Changes to a nanobody designed against an ABM domain-containing protein

Target, an ABM domain-containing protein from Bacillota: MKDDFGGYKMTLTIHVYYKGDGDSAIKFAREMLDSGLVEEIRNQKGNLKYEYFLPIEKEGTILLIDQWINQEALDEHHQSKTMQKILDLRKKYHLQMQVERYIEDDSGMPESDKSFIDTGN

Starting nanobody, numbered sequentially rather than by an antibody scheme: QVKLEESGGGLVQAGGSLRLSCAASGSVSLIYNVGWFRQAPGKEREFVADILWKKRETYYADSVKGRFTIYRDNYKNTVYLQMNSLKPEDTAVYYCNAKLVYSVDDYWGQGTQVTVSS

Predicted complex (target, then binder):
Amino acid sequence: MKDDFGGYKMTLTIHVYYKGDGDSAIKFAREMLDSGLVEEIRNQKGNLKYEYFLPIEKEGTILLIDQWINQEALDEHHQSKTMQKILDLRKKYHLQMQVERYIEDDSGMPESDKSFIDTGN
Amino acid sequence: QVKLEESGGGLVQAGGSLRLSCAASGSVSLIYNVGWFRQAPGKEREFVADILWKKRETYYADSVKGRFTIYRDNYKNTVYLQMNSLKPEDTAVYYCNAKLVYSVDDYWGQGTQVTVSS
Repeated sequence: MKDDFGGYKMTLTIHVYYKGDGDSAIKFAREMLDSGLVEEIRNQKGNLKYEYFLPIEKEGTILLIDQWINQEALDEHHQSKTMQKILDLRKKYHLQMQVERYIEDDSGMPESDKSFIDTGN
Repeated sequence: QVKLEESGGGLVQAGGSLRLSCAASGSVSLIYNVGWFRQAPGKEREFVADILWKKRETYYADSVKGRFTIYRDNYKNTVYLQMNSLKPEDTAVYYCNAKLVYSVDDYWGQGTQVTVSS
């Protein structure tokens, strides 16, 4: 299936867990936000989400959910000058990373599961 | 996740040329860029040139512009640094460097000595 941007639709979701000494991962995420780099990424073609989360049970860890409309968009991001800035910040804060990659389920929500979704009626 | 092997260093007279090679192996699909740094004894490692892995865009330190050319071989996962018009000031250990899109730390080769004599 081709989307309006000339790429095959295969939405990609990347989970990146960052950890460092003390609150280094949290400081990294704040600098990413305060520097405008997150806004820059969100404005790149095909970015669907770039958002940081605090895992309740993993002290000192930050989760990034990074989502793109297809592999082509993610590849363009990975080759951008923006990526160099991200790499520099990761090194500045001496972080450790774990990465998980997911694809969207093209089948959507099964009918058996839809009964658990509050429709607001 | 990547291994970098440099070659091509040696002794050359001023005005001469050398070509350095950096062969990458391992998770090469995740490479963001490959580049060269150099370090003379007692000095900090300094940037020389790099090339984006897929887009092939190149960047050079001012001190080497016009004399050095960096390029990538499509089939060998190898980046070359062509060094022309060499000067004694270019004498250093040259290190290949790679950054990966999902890594924090850079990957480094072992270094190759370049010596430029008068």

All structures and effects described here were predicted by computation, and none was measured experimentally.

The first candidate combined Y32→V in the binder's CDR1 with V101→T in CDR3, and was predicted to be damaging relative to the starting design. Y32 had rested against target H78, Q79, M83, Q84 and L87 and hydrogen-bonded to the S80 backbone, while V101 had contacted target H78 and bonded through its backbone to R90. The candidate could not be placed reliably on the target, and neither change could be singled out.

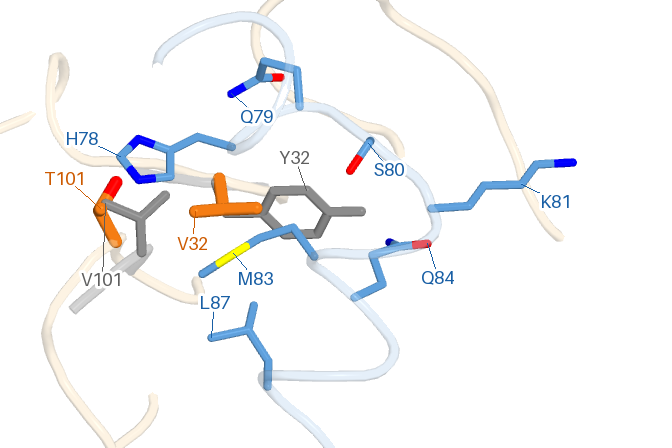
Y32→V and V101→T near target H78, Q79, M83 and L87, with old side chains in gray, new ones in orange and target residues in blue. Throughout, dashed lines are the polar contacts of just the one model drawn; the text follows the consensus of the predictions, so the two can differ.

Pairing Y32→D with L52→R in CDR2 was also predicted to be damaging. Aspartate put a short, charged group in place of a ring that had covered target M83 and L87, which may have been costly. However, L52, which had only grazed target Q79, became charged too, and no dependable binding geometry emerged to separate the effects.

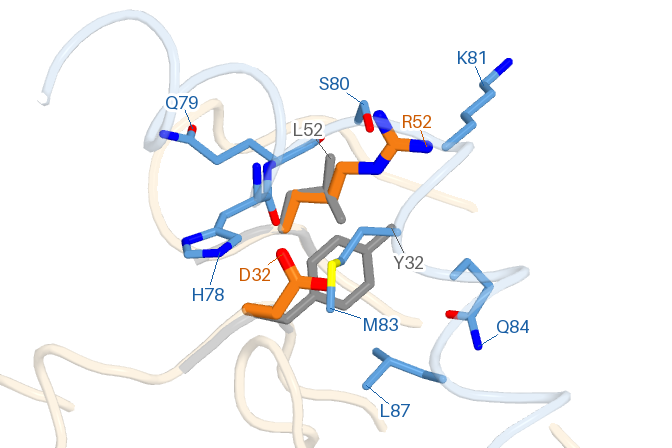
Y32→D and L52→R, overlaid on the earlier design's pose, with target H78, Q79, M83 and L87.

For N33→G in CDR1 with L100→V in CDR3, the prediction was damaging. The original residues had made only marginal contact, N33 with target Q84 and L100 with target L87, yet the candidate's placement became uncertain. The contacts did not explain this, although altered loop shape was a possibility.

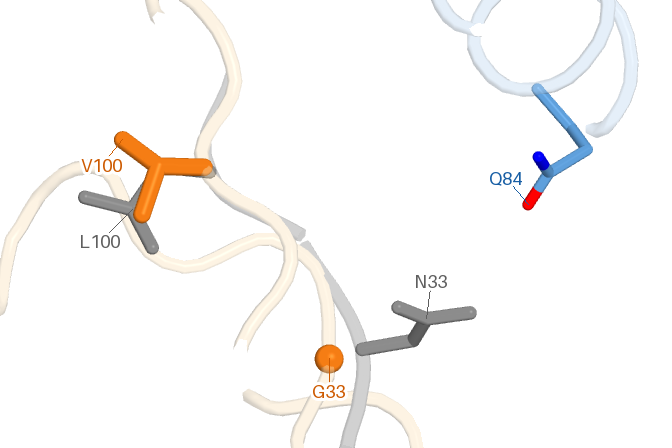
N33→G and L100→V, shown with target Q84.

Y32→S together with L100→Y was predicted to be damaging. Serine offered little to replace the tyrosine's broad contact with the target helix, while position 100 gained bulk close to target L87. No reliable complex was obtained, and either change could have been responsible.

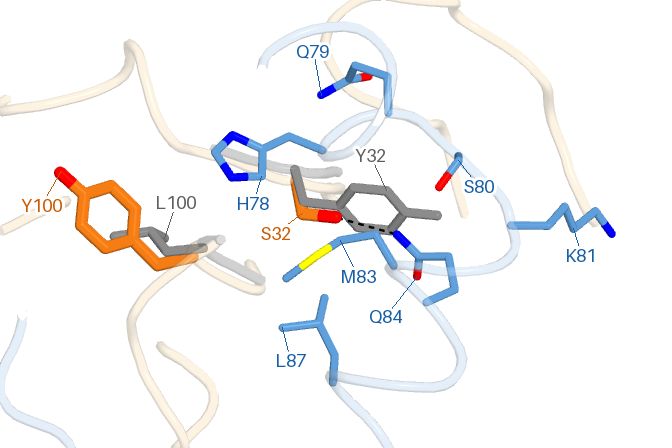
Y32→S and L100→Y, shown with target H78, Q79, M83, Q84 and L87.

A candidate carrying Y59→L in CDR2 and V101→L was likewise predicted to be damaging. It removed a ring that had lain against target K81 and lengthened the side chain beside target H78. Its position on the target was unresolved, and the starting sequence remained the best design so far.

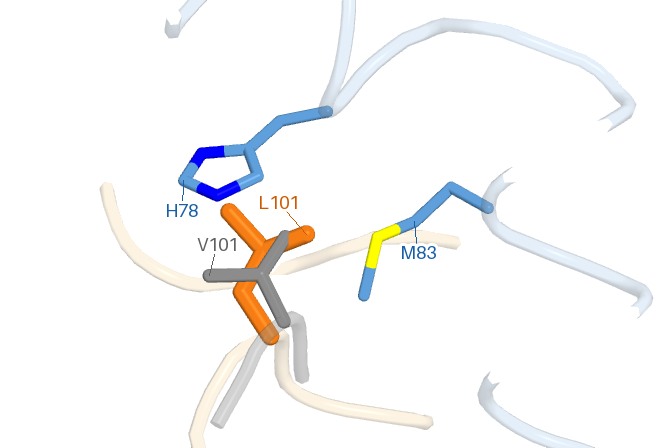
V101→L beside target H78 and M83.

Y32→R, made alone, was predicted to be advantageous. Arginine gave up the tyrosine's packing against target Q79, M83 and L87 but stayed against H78 and Q84. It kept the hydrogen bond to the S80 backbone and added bonds to the H78 backbone and to Q84. A long, flexible hydrogen-bond donor apparently suited these polar groups, and the candidate became the best design so far.

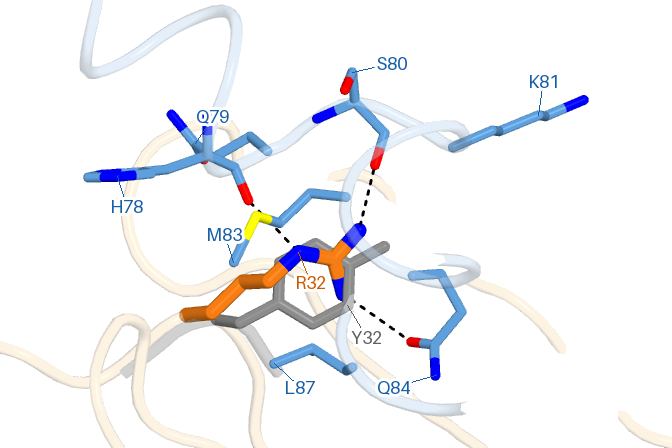
Y32→R among target H78, S80, M83, Q84 and L87.

Building on it, R32→I with K54→L in CDR2 was predicted to be advantageous. Isoleucine exchanged the arginine's hydrogen bonds for nonpolar contact with target M83 and L87. Leucine lost the lysine's salt bridge to target D75 but lay against both D75 and Q79, keeping the backbone hydrogen bond to Q79. Elsewhere, binder Y102 gained contact with target I14 and lost it with H78. Close nonpolar fit may have outweighed the lost polar bonds, though the credit could not be divided. Both changes were carried forward into the new best design so far.

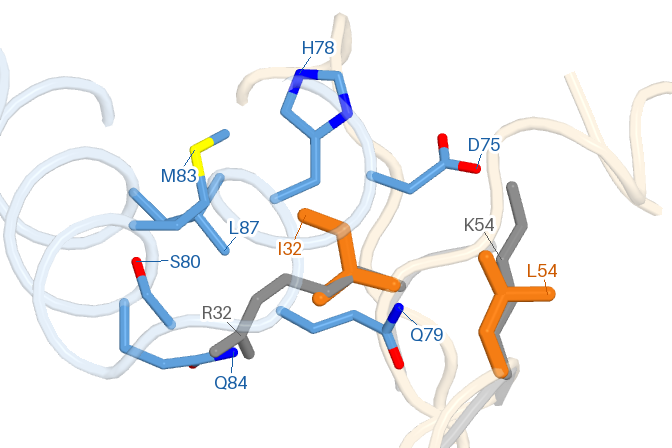
R32→I and K54→L with target D75, Q79, M83 and L87.

The CDR3 change D106→Y was predicted to be strongly damaging. Aspartate had formed a salt bridge with target K91, whereas tyrosine merely rested against that lysine. Binder V104 also lost contact with K91. Binder K99 no longer sat near the like charge of K91, but any relief was evidently insufficient, suggesting that the charge pair was important.

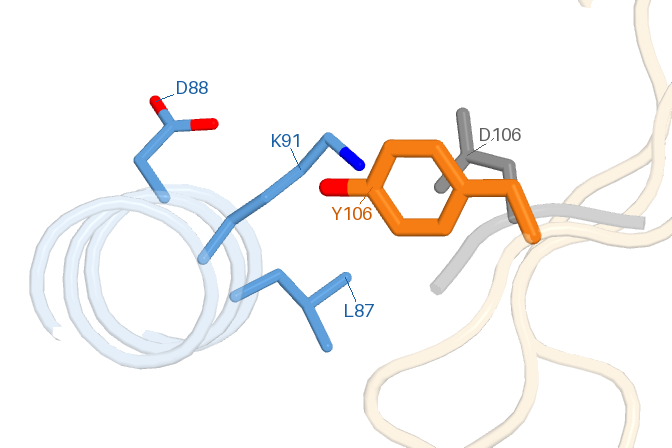
D106→Y beside target L87, D88 and K91.

L54→R was predicted to be damaging. Arginine retained the leucine's contacts with target D75 and Q79, including the backbone hydrogen bond, and restored a salt bridge to D75. The contacts therefore did not account for the result. The cost of ordering and desolvating a long charged side chain may have exceeded the benefit.

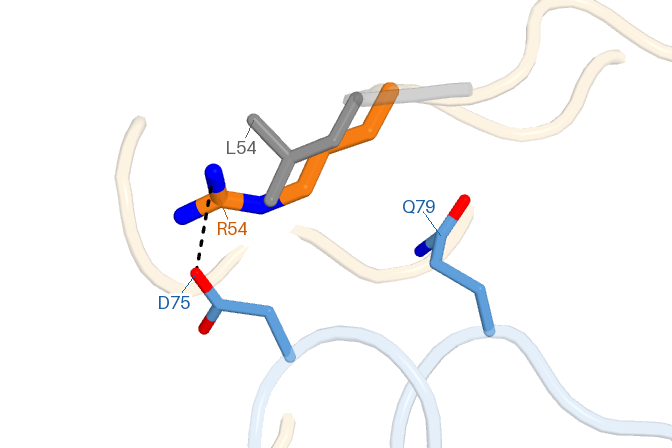
L54→R beside target D75 and Q79.

Introducing L52→E and W53→D together in CDR2 was predicted to be severely damaging. Both original residues had just brushed target Q79, and the candidate had no trustworthy docking position. The new acids may have been repelled by nearby target D75 and E76, or the loop may have needed its hydrophobic residues to hold its shape.

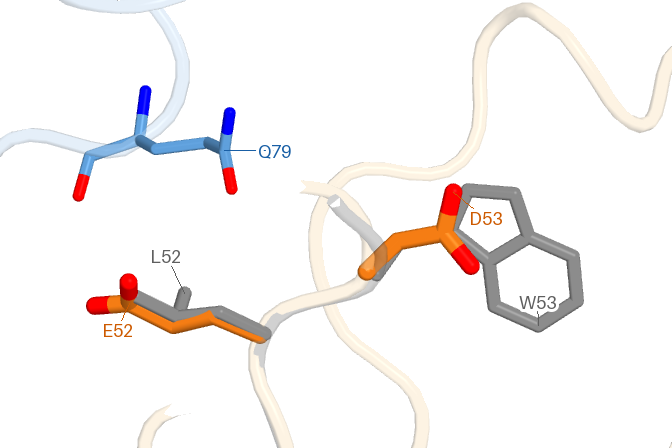
L52→E and W53→D, overlaid on the earlier design's pose, near target Q79.

With L54→T, the predicted effect was strongly damaging. Threonine preserved the packing and backbone hydrogen bond at target Q79 but no longer reached D75, and binder Y102 lost contact with target M97. A shorter, more polar side chain seemed a poor substitute for leucine.

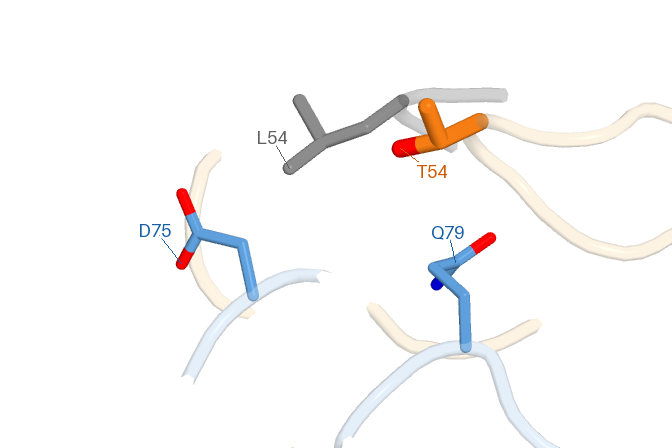
L54→T with target D75 and Q79.

The larger substitution L54→F was also predicted to be highly damaging. Phenylalanine still touched target Q79 but lost both the backbone hydrogen bond to it and the contact with D75. Hydrophobicity alone was apparently not enough, and the rigid ring may have displaced the loop.

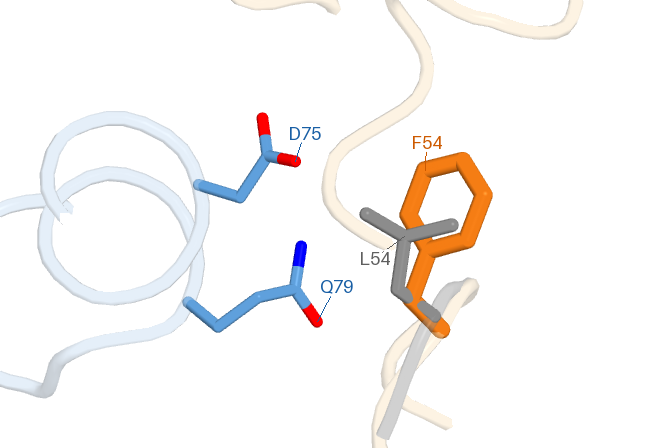
L54→F next to target D75 and Q79.

L52→F combined with V101→F was predicted to be strongly damaging. L52 had been peripheral, whereas V101 had sat against target H78 with its backbone bonded to R90. A ring at 101 might have crowded that site, but no credible complex was modelled and the changes were not separated.

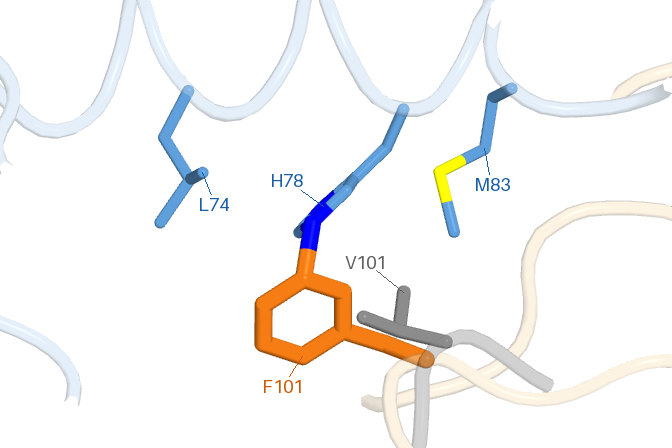
V101→F among target L74, H78 and M83.

A severely damaging effect was predicted for I32→F with V104→L in CDR3. I32 had covered target M83 and L87, and V104 had nestled among target R90, K91, L95 and M97. Both replacements were nonpolar but larger, so a poorer fit at either site could explain why the binder lacked a well-defined position.

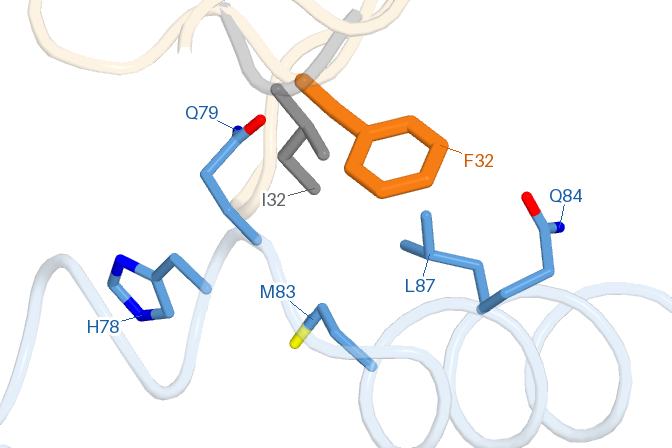
I32→F with target H78, M83, Q84 and L87.

On its own, V101→Y was predicted to be strongly damaging. This change was enough to leave the binding geometry uncertain, suggesting that a large ring could not fit beside target H78 while the backbone stayed bonded to R90. The earlier candidates with threonine, leucine or phenylalanine here were consistent with a preference for valine, although each had carried another change.

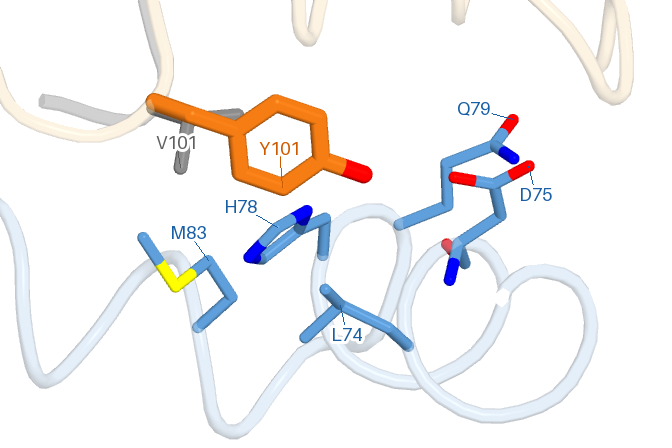
V101→Y, overlaid on the earlier design's pose, with target L74, D75, H78 and M83.

Y102→R, at the neighboring CDR3 position, was predicted to be highly damaging. The tyrosine had lain across target I14, M97 and V99, a nonpolar patch on the β-strands. No reliable arrangement was found with arginine, probably because a charged group was ill suited to that surface.

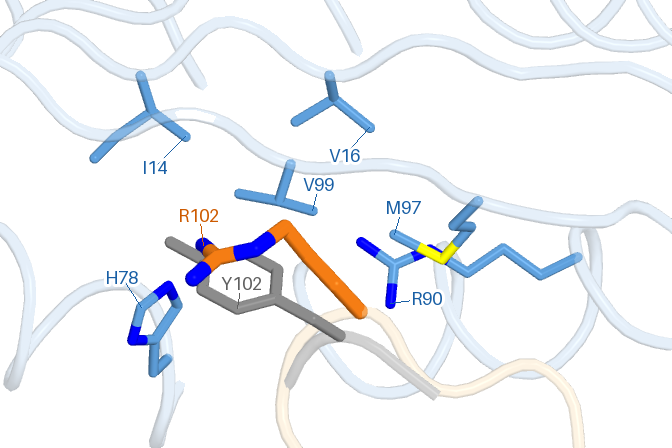
Y102→R, overlaid on the earlier design's pose, with target I14, M97 and V99.

I32→Y together with L54→R was predicted to be strongly damaging. It replaced the aliphatic residues facing target M83 and L87 and target D75 and Q79, and the complex became poorly defined. L54→R alone had been less harmful, so the return to tyrosine probably added to the penalty in this setting, even though the starting design had accommodated it.

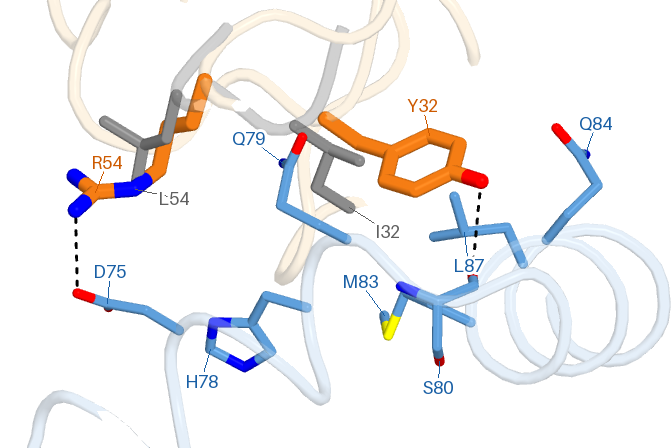
I32→Y and L54→R with target D75, Q79, M83 and L87.

L54→V was predicted to be damaging. Like threonine, valine kept the packing and backbone hydrogen bond at target Q79 but fell short of D75. Its penalty was smaller than threonine's, perhaps because it remained nonpolar, but leucine's extra reach still appeared useful.

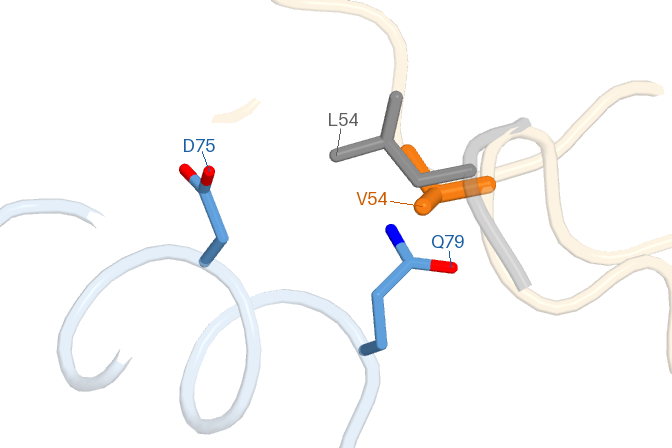
L54→V beside target D75 and Q79.

The best design overall was the candidate with I32 and L54, differing from the start by Y32→I and K54→L. It was predicted to be strongly advantageous relative to the starting design, although its modelled interface was only moderately certain.

Final sequence: QVKLEESGGGLVQAGGSLRLSCAASGSVSLIINVGWFRQAPGKEREFVADILWLKRETYYADSVKGRFTIYRDNYKNTVYLQMNSLKPEDTAVYYCNAKLVYSVDDYWGQGTQVTVSS

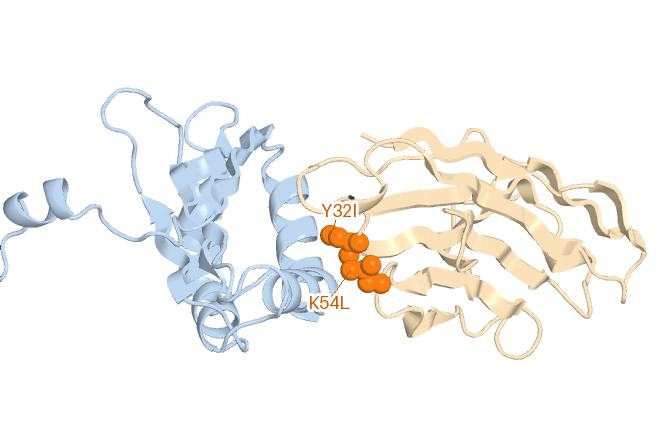
The final complex, with the target in pale blue, the binder in pale orange and the side chains that differ from the start as orange spheres.

Overall, the predictions favored closely fitting nonpolar side chains supported by a salt bridge and backbone hydrogen bonds. In CDR3, they favored tyrosine at 102 over target I14, M97 and V99, a small valine at 101 beside target H78 with its backbone bonded to R90, and aspartate at 106 paired with target K91. Binder V104 against target R90, K91, L95 and M97, and binder K99 against target L87, also contributed contacts, but neither was tested alone.

In CDR2, the predictions favored leucine at 54, which spanned target D75 and Q79 while its backbone, like that of binder K55, bonded to Q79. In CDR1, isoleucine at 32 against target M83 and L87 was favored in combination with that leucine, and arginine offered a polar alternative that had improved on tyrosine. The predictions argued against shorter, aromatic or arginine side chains at 54, a large ring at 101, arginine at 102 and loss of the acid at 106. Paired changes involving the lightly contacting binder positions 33, 52, 53 and 100 were also disfavored, so sparse contact was no assurance that a residue could be freely replaced.